Tuning a minibinder against reactive intermediate/imine deaminase

This site on reactive intermediate/imine deaminase posed a mixed chemical problem. Its helices and loops carry hydrophobic side chains among acids, amides and lysines, so a binder has to cover greasy patches without stranding polar groups away from water.

Target sequence: MYKKEVIATDKAPKAIGPYSQAVKVGSWLFVSGQIPVDPATGEIVTGGIEKQTERVMENINNILIFSGMGLQDVIKTTIYLQNINEFAKFNETYAKFFPLEPPARATVEVSRLPKSVGIEIETIAYKE

Starting binder, 63 residues: MALKDMSVEELAERGKAVYRAAEDGSMPRRDAREALNQINYELFRRKDGKDLLSVSEIMALMR

All structures and binding effects here came from computation, and none was measured.

Initially, the binder's first helix rested on target Pro99 and Leu100. Its second ran from target Glu101 past Gln72 to Ile65, and its third covered target Lys96, Phe97 and Pro99.

Step 1 was F44S, replacing a second-helix phenylalanine that lay against target Ile65. For this variant, the modelled interface bound better, and it became the running best. Ser44 hydrogen-bonded to target Asn61, suggesting that a hydroxyl suited this partly polar patch.

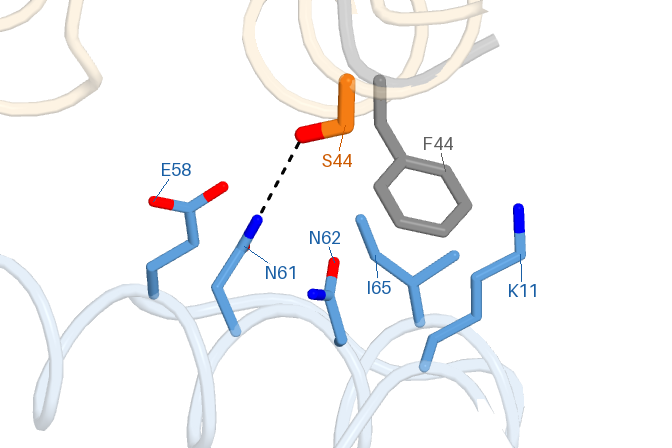
F44S near target Asn61 and Ile65, with the old side chain gray, the new one orange and target residues blue. Throughout, dashed lines are the polar contacts of just the one model drawn; the discussion ignores those that don't recur across predictions.

Step 2, A22P/L36Q, changed a first-helix alanine touching target Leu100 and a second-helix leucine touching target Gln72 and Leu100. Predicted affinity declined sharply, and the pair was dropped. No reliable pose emerged. Proline may have disrupted the helix, or glutamine may have suited the hydrophobic contact poorly.

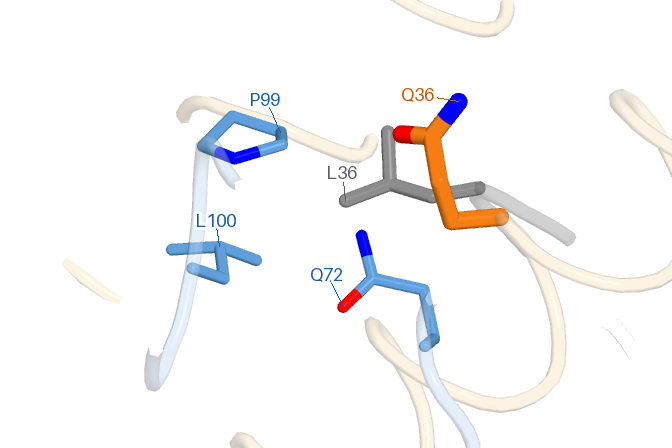
L36Q beside target Gln72, Pro99 and Leu100.

Step 3 was N40T/S54K. Binder Asn40, in the second helix, had hydrogen-bonded to target Asn61, while loop residue Ser54 had no consistent partner. With both swapped in, the binder was predicted to be much stronger and became the running best. Thr40 only grazed target Asn61, and Lys54 target Glu58. Elsewhere, binder Val55 gained packing on target Asn61 and binder Tyr19 on target Leu100, while Ser44 lost its hydrogen bond. Better seating may explain the gain, but neither mutation could be credited alone.

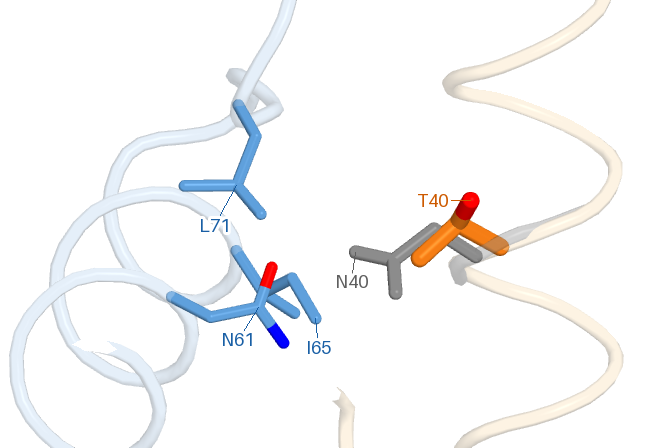
N40T among target Asn61, Ile65 and Leu71.

Step 4, Y41A, removed a second-helix ring that rested on target Ile65. The computed result was much weaker binding, so Tyr41 stayed. Ala41 still touched that isoleucine, but a methyl group presumably buried far less of it.

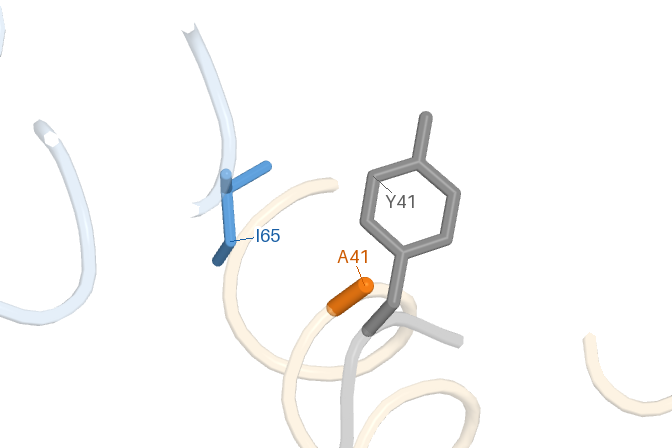
Y41A beside target Ile65.

Step 5, Y41A/S44Y, removed the same ring and replaced a serine that only brushed target Ile65. The modelled interface bound worse than the running best, and neither mutation was kept. Ala41 had no lasting contact, while Tyr44 hydrogen-bonded to target Glu58 and Asn62 and packed against them and Ile65. The loss was smaller than with Y41A alone, so the new tyrosine probably compensated in part.

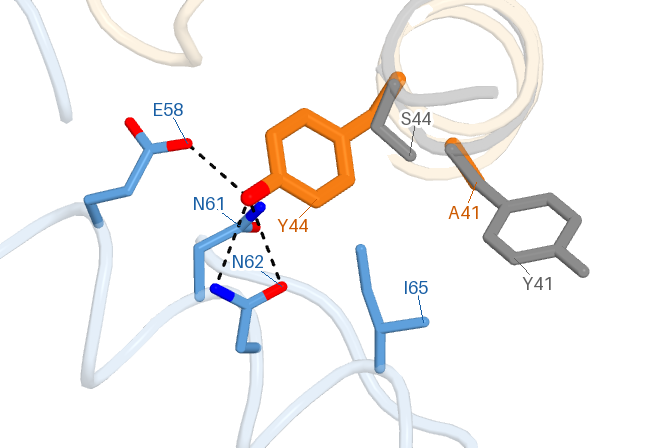
Y41A/S44Y with target Glu58, Asn62 and Ile65.

Step 6, L36I, altered the binder leucine lying on target Leu100. Predicted affinity held about steady, and Leu36 stayed. Ile36 touched target Gln72 and Leu100, apparently an equivalent hydrophobic fit.

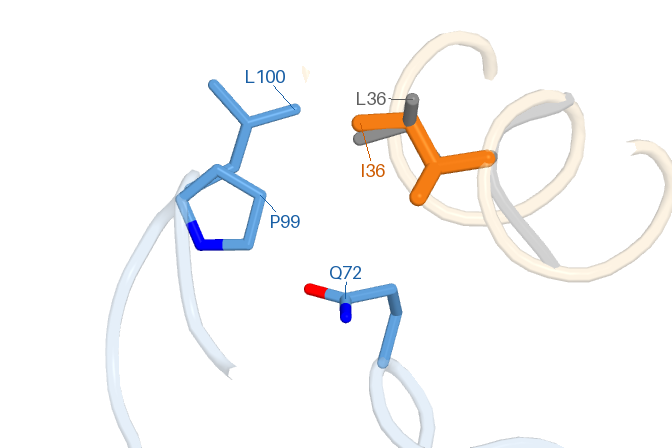
L36I near target Gln72 and Leu100.

Step 7 was V55L/S56V, in the third helix. Val55 had nestled against target Glu58, Asn61 and Phe97, its backbone hydrogen-bonding to Glu58, and Ser56 had touched target Glu54 and Phe97. The swap gave a much weaker predicted binder, which was discarded. Leu55 found no stable contact, Val56 sat against target Lys96 and Phe97, and binder Met59 lost both of those partners. Added bulk probably unseated the helix.

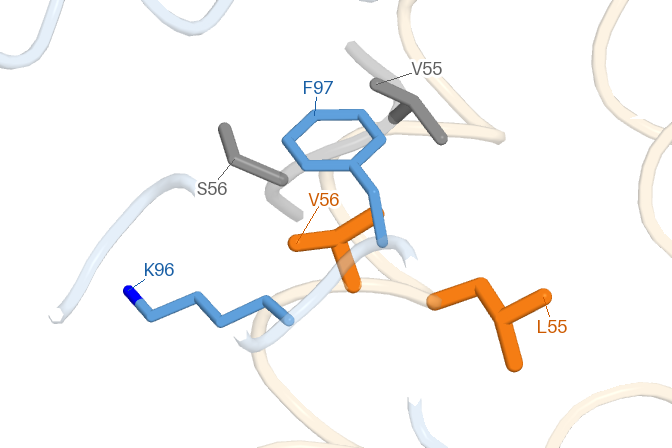
V55L/S56V near target Lys96 and Phe97, with the old binder overlaid on the new pose.

Step 8, Y41F, took the hydroxyl off the ring covering target Ile65. Computed binding was essentially unaltered, and tyrosine was retained. Phe41 kept the contact, suggesting that the ring mattered and the hydroxyl added little.

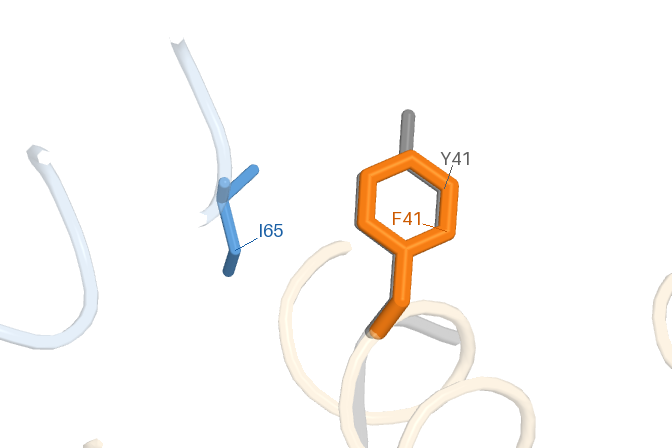
Y41F beside target Ile65.

Step 9, S56Y, replaced the serine next to target Glu54 and Phe97. The modelled interface bound far worse, so the mutation was dropped. Tyr56 hydrogen-bonded to target Gln72 and lay on Lys96, Phe97 and Pro99, but the pose shifted and binder Val55 lost target Glu58 and Asn61. The new contacts apparently could not repay that displacement.

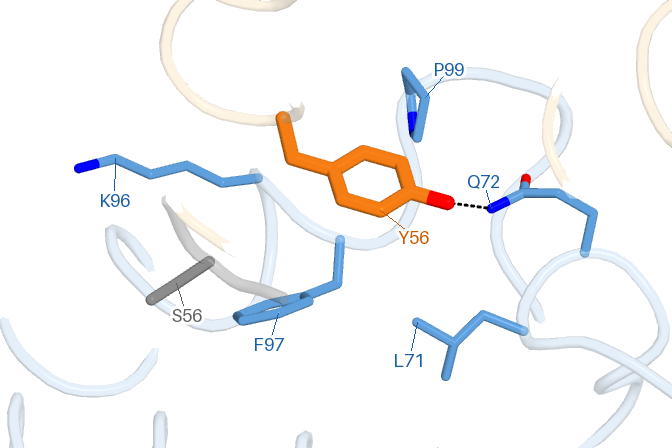
S56Y with target Gln72, Lys96, Phe97 and Pro99, the old binder overlaid on the new pose.

Step 10, K54Q, neutralized the binder's loop lysine, which skimmed target Glu58. Predicted affinity fell steeply, and Lys54 stayed. Gln54 had no regular partner, and binder Val55 again lost target Glu58 and Asn61. Attraction to the target's Glu54 and Glu58 may have helped position this region, since charges can act without close packing.

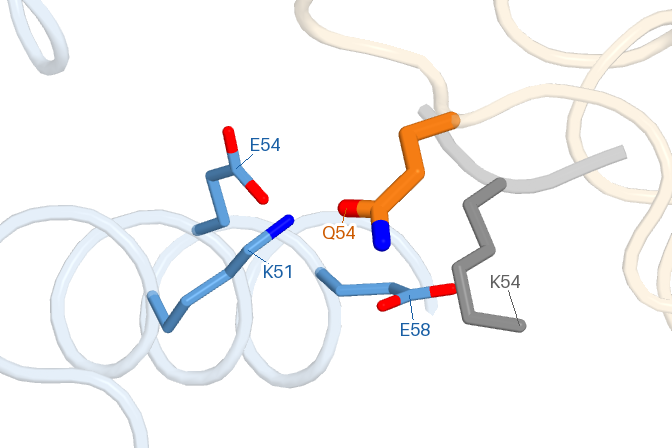
K54Q near target Lys51, Glu54 and Glu58.

Step 11, L36V, shortened the side chain touching target Leu100. With valine swapped in, the design was expected to bind much like the running best, which stood. Val36 touched target Gln72 instead, suggesting some latitude in aliphatic shape here.

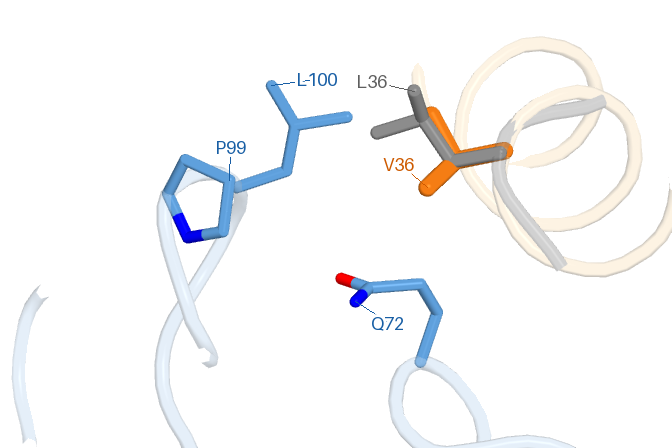
L36V near target Gln72 and Leu100.

Step 12 was T40Q/S56V. Thr40 had been in marginal contact with target Asn61, and Ser56 against target Glu54 and Phe97. Computed binding was far weaker, and the pair was rejected. Gln40 reached target Leu71 and hydrogen-bonded to Gln72, while Val56 met target Lys96 and Phe97. Binder Val55 lost its hold on target Glu58 and Asn61, which probably outweighed those additions.

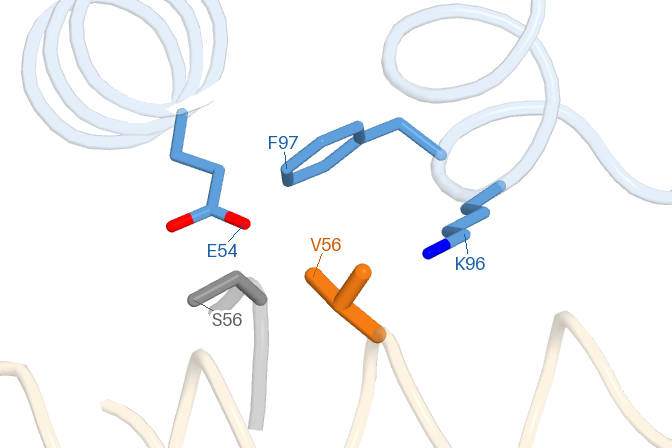
S56V with target Glu54, Lys96 and Phe97.

Step 13, A60E, changed a third-helix alanine with no persistent target contact. The modelled interface bound better, making this the running best. Glu60 formed a salt bridge with target Lys96, likely adding attraction without disturbing the existing packing.

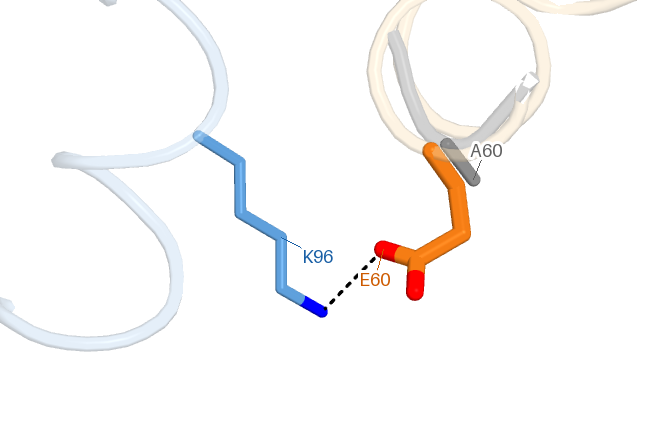
A60E beside target Lys96.

Step 14, V55I/S56H, replaced the valine against target Glu58, Asn61 and Phe97 and the serine against target Glu54 and Phe97. Predicted affinity declined greatly, and neither mutation was kept. Ile55 retained only target Phe97, while His56 touched target Lys96 and Phe97. Crowding was plausible, though either mutation could have caused it.

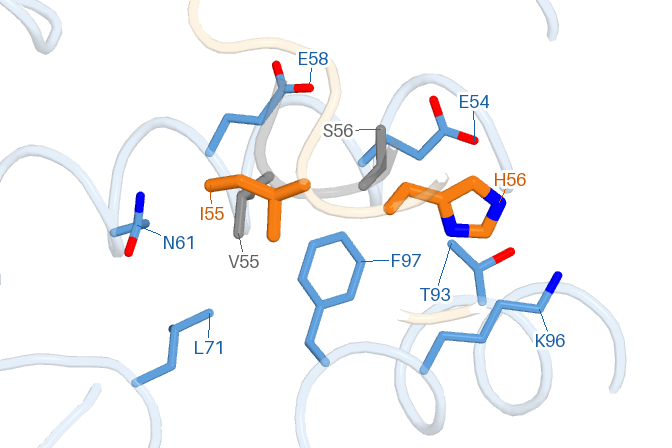
V55I/S56H among target Glu54, Glu58, Asn61, Lys96 and Phe97.

Step 15 applied T40Q/S56V with Glu60 present. Thr40 now lacked a consistent contact, and Ser56 still met target Glu54 and Phe97. The swap left a far weaker predicted binder, which was set aside. Gln40 touched target Leu71 and hydrogen-bonded to Gln72 and the Phe97 backbone, and Val56 touched target Lys96. The pose moved, separating binder Val55 from target Glu58 and Asn61, a likely source of the loss.

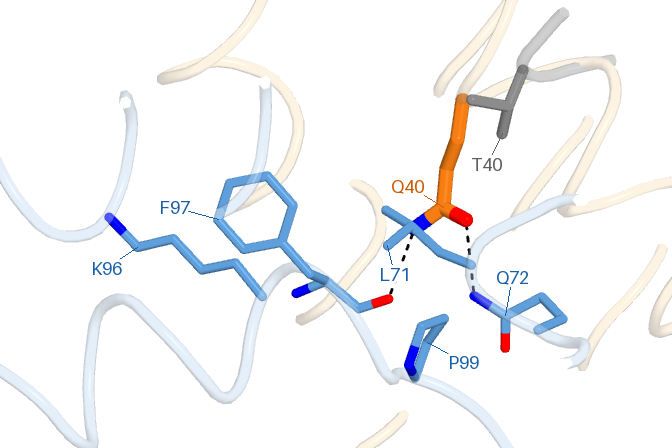
T40Q near target Leu71, Gln72 and Phe97.

Step 16 was S56V alone, at the serine touching target Glu54 and Phe97. Computed binding was much weaker, so serine stayed. Val56 traded target Glu54 for Lys96 while keeping Phe97, and binder Arg63 lost its contact with that lysine. This mutation was therefore sufficient for a large loss, perhaps because a branched side chain fitted poorly so close to the target.

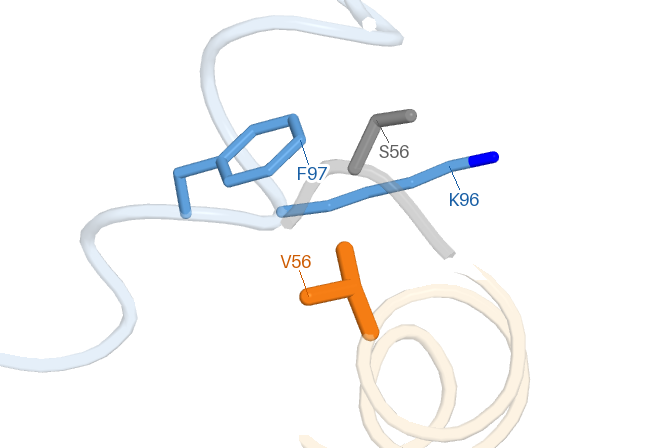
S56V near target Lys96 and Phe97, with the old binder overlaid on the new pose.

Step 17 repeated V55L/S56V with Glu60 present, where Val55 held target Glu58, Asn61 and Phe97 and Ser56 met target Glu54 and Phe97. The modelled interface bound far worse, and the running best stood. Leu55 made no lasting contact, and Val56 lay on target Lys96 and Phe97. Poor fit again seemed likely, although S56V alone could account for a large drop.

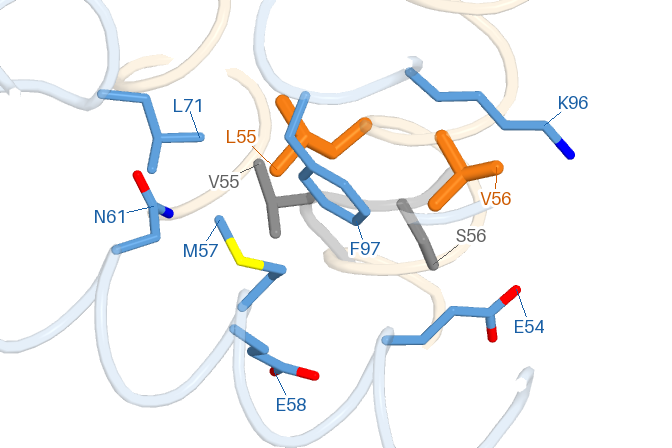
V55L/S56V among target Glu54, Glu58, Asn61, Lys96 and Phe97.

The best design overall came from step 13 and carried N40T/F44S/S54K/A60E. It was predicted to bind far better than the start, with a confidently modelled interface.

Final sequence: MALKDMSVEELAERGKAVYRAAEDGSMPRRDAREALNQITYELSRRKDGKDLLKVSEIMELMR

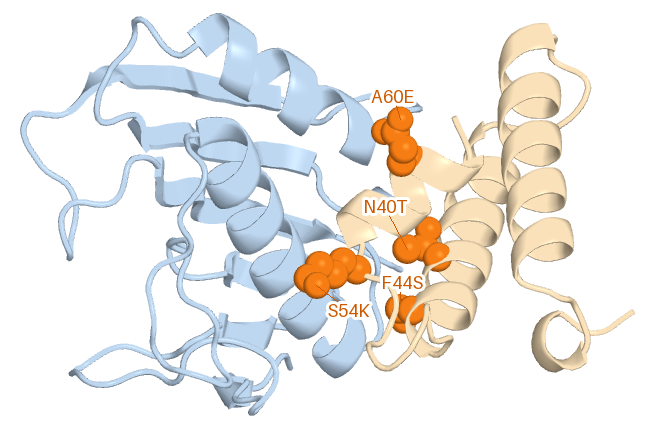
The final complex, target pale blue and binder pale orange, with the N40T/F44S/S54K/A60E side chains as orange spheres.

The predictions favored an aromatic ring at binder position 41 over target Ile65, and accepted leucine, isoleucine or valine at 36. They also favored complementary charges, with binder Lys54 near target Glu58 and binder Glu60 against target Lys96. Serine beat phenylalanine at 44, although its hydrogen bond did not persist, and Thr40 was never tested alone. In the third helix, the preferred arrangement was Val55 seated on target Glu58, Asn61 and Phe97, with a small serine beside it at 56.

Several untested positions also carried the modelled interface. Binder Tyr19 and Met59 together covered the target's Phe97, Pro99 and Leu100 patch. Binder Asn37 hydrogen-bonded to target Asp73 and the backbone of Leu71 and Gln72, while binder Arg33 and Glu34 paired with target Glu101 and Lys127, respectively.

The predictions argued against enlarging binder position 56, neutralizing 54, stripping the ring from 41, or combining proline at 22 with glutamine at 36. Extra hydrogen bonds did not rescue designs in which Val55 lost its seat.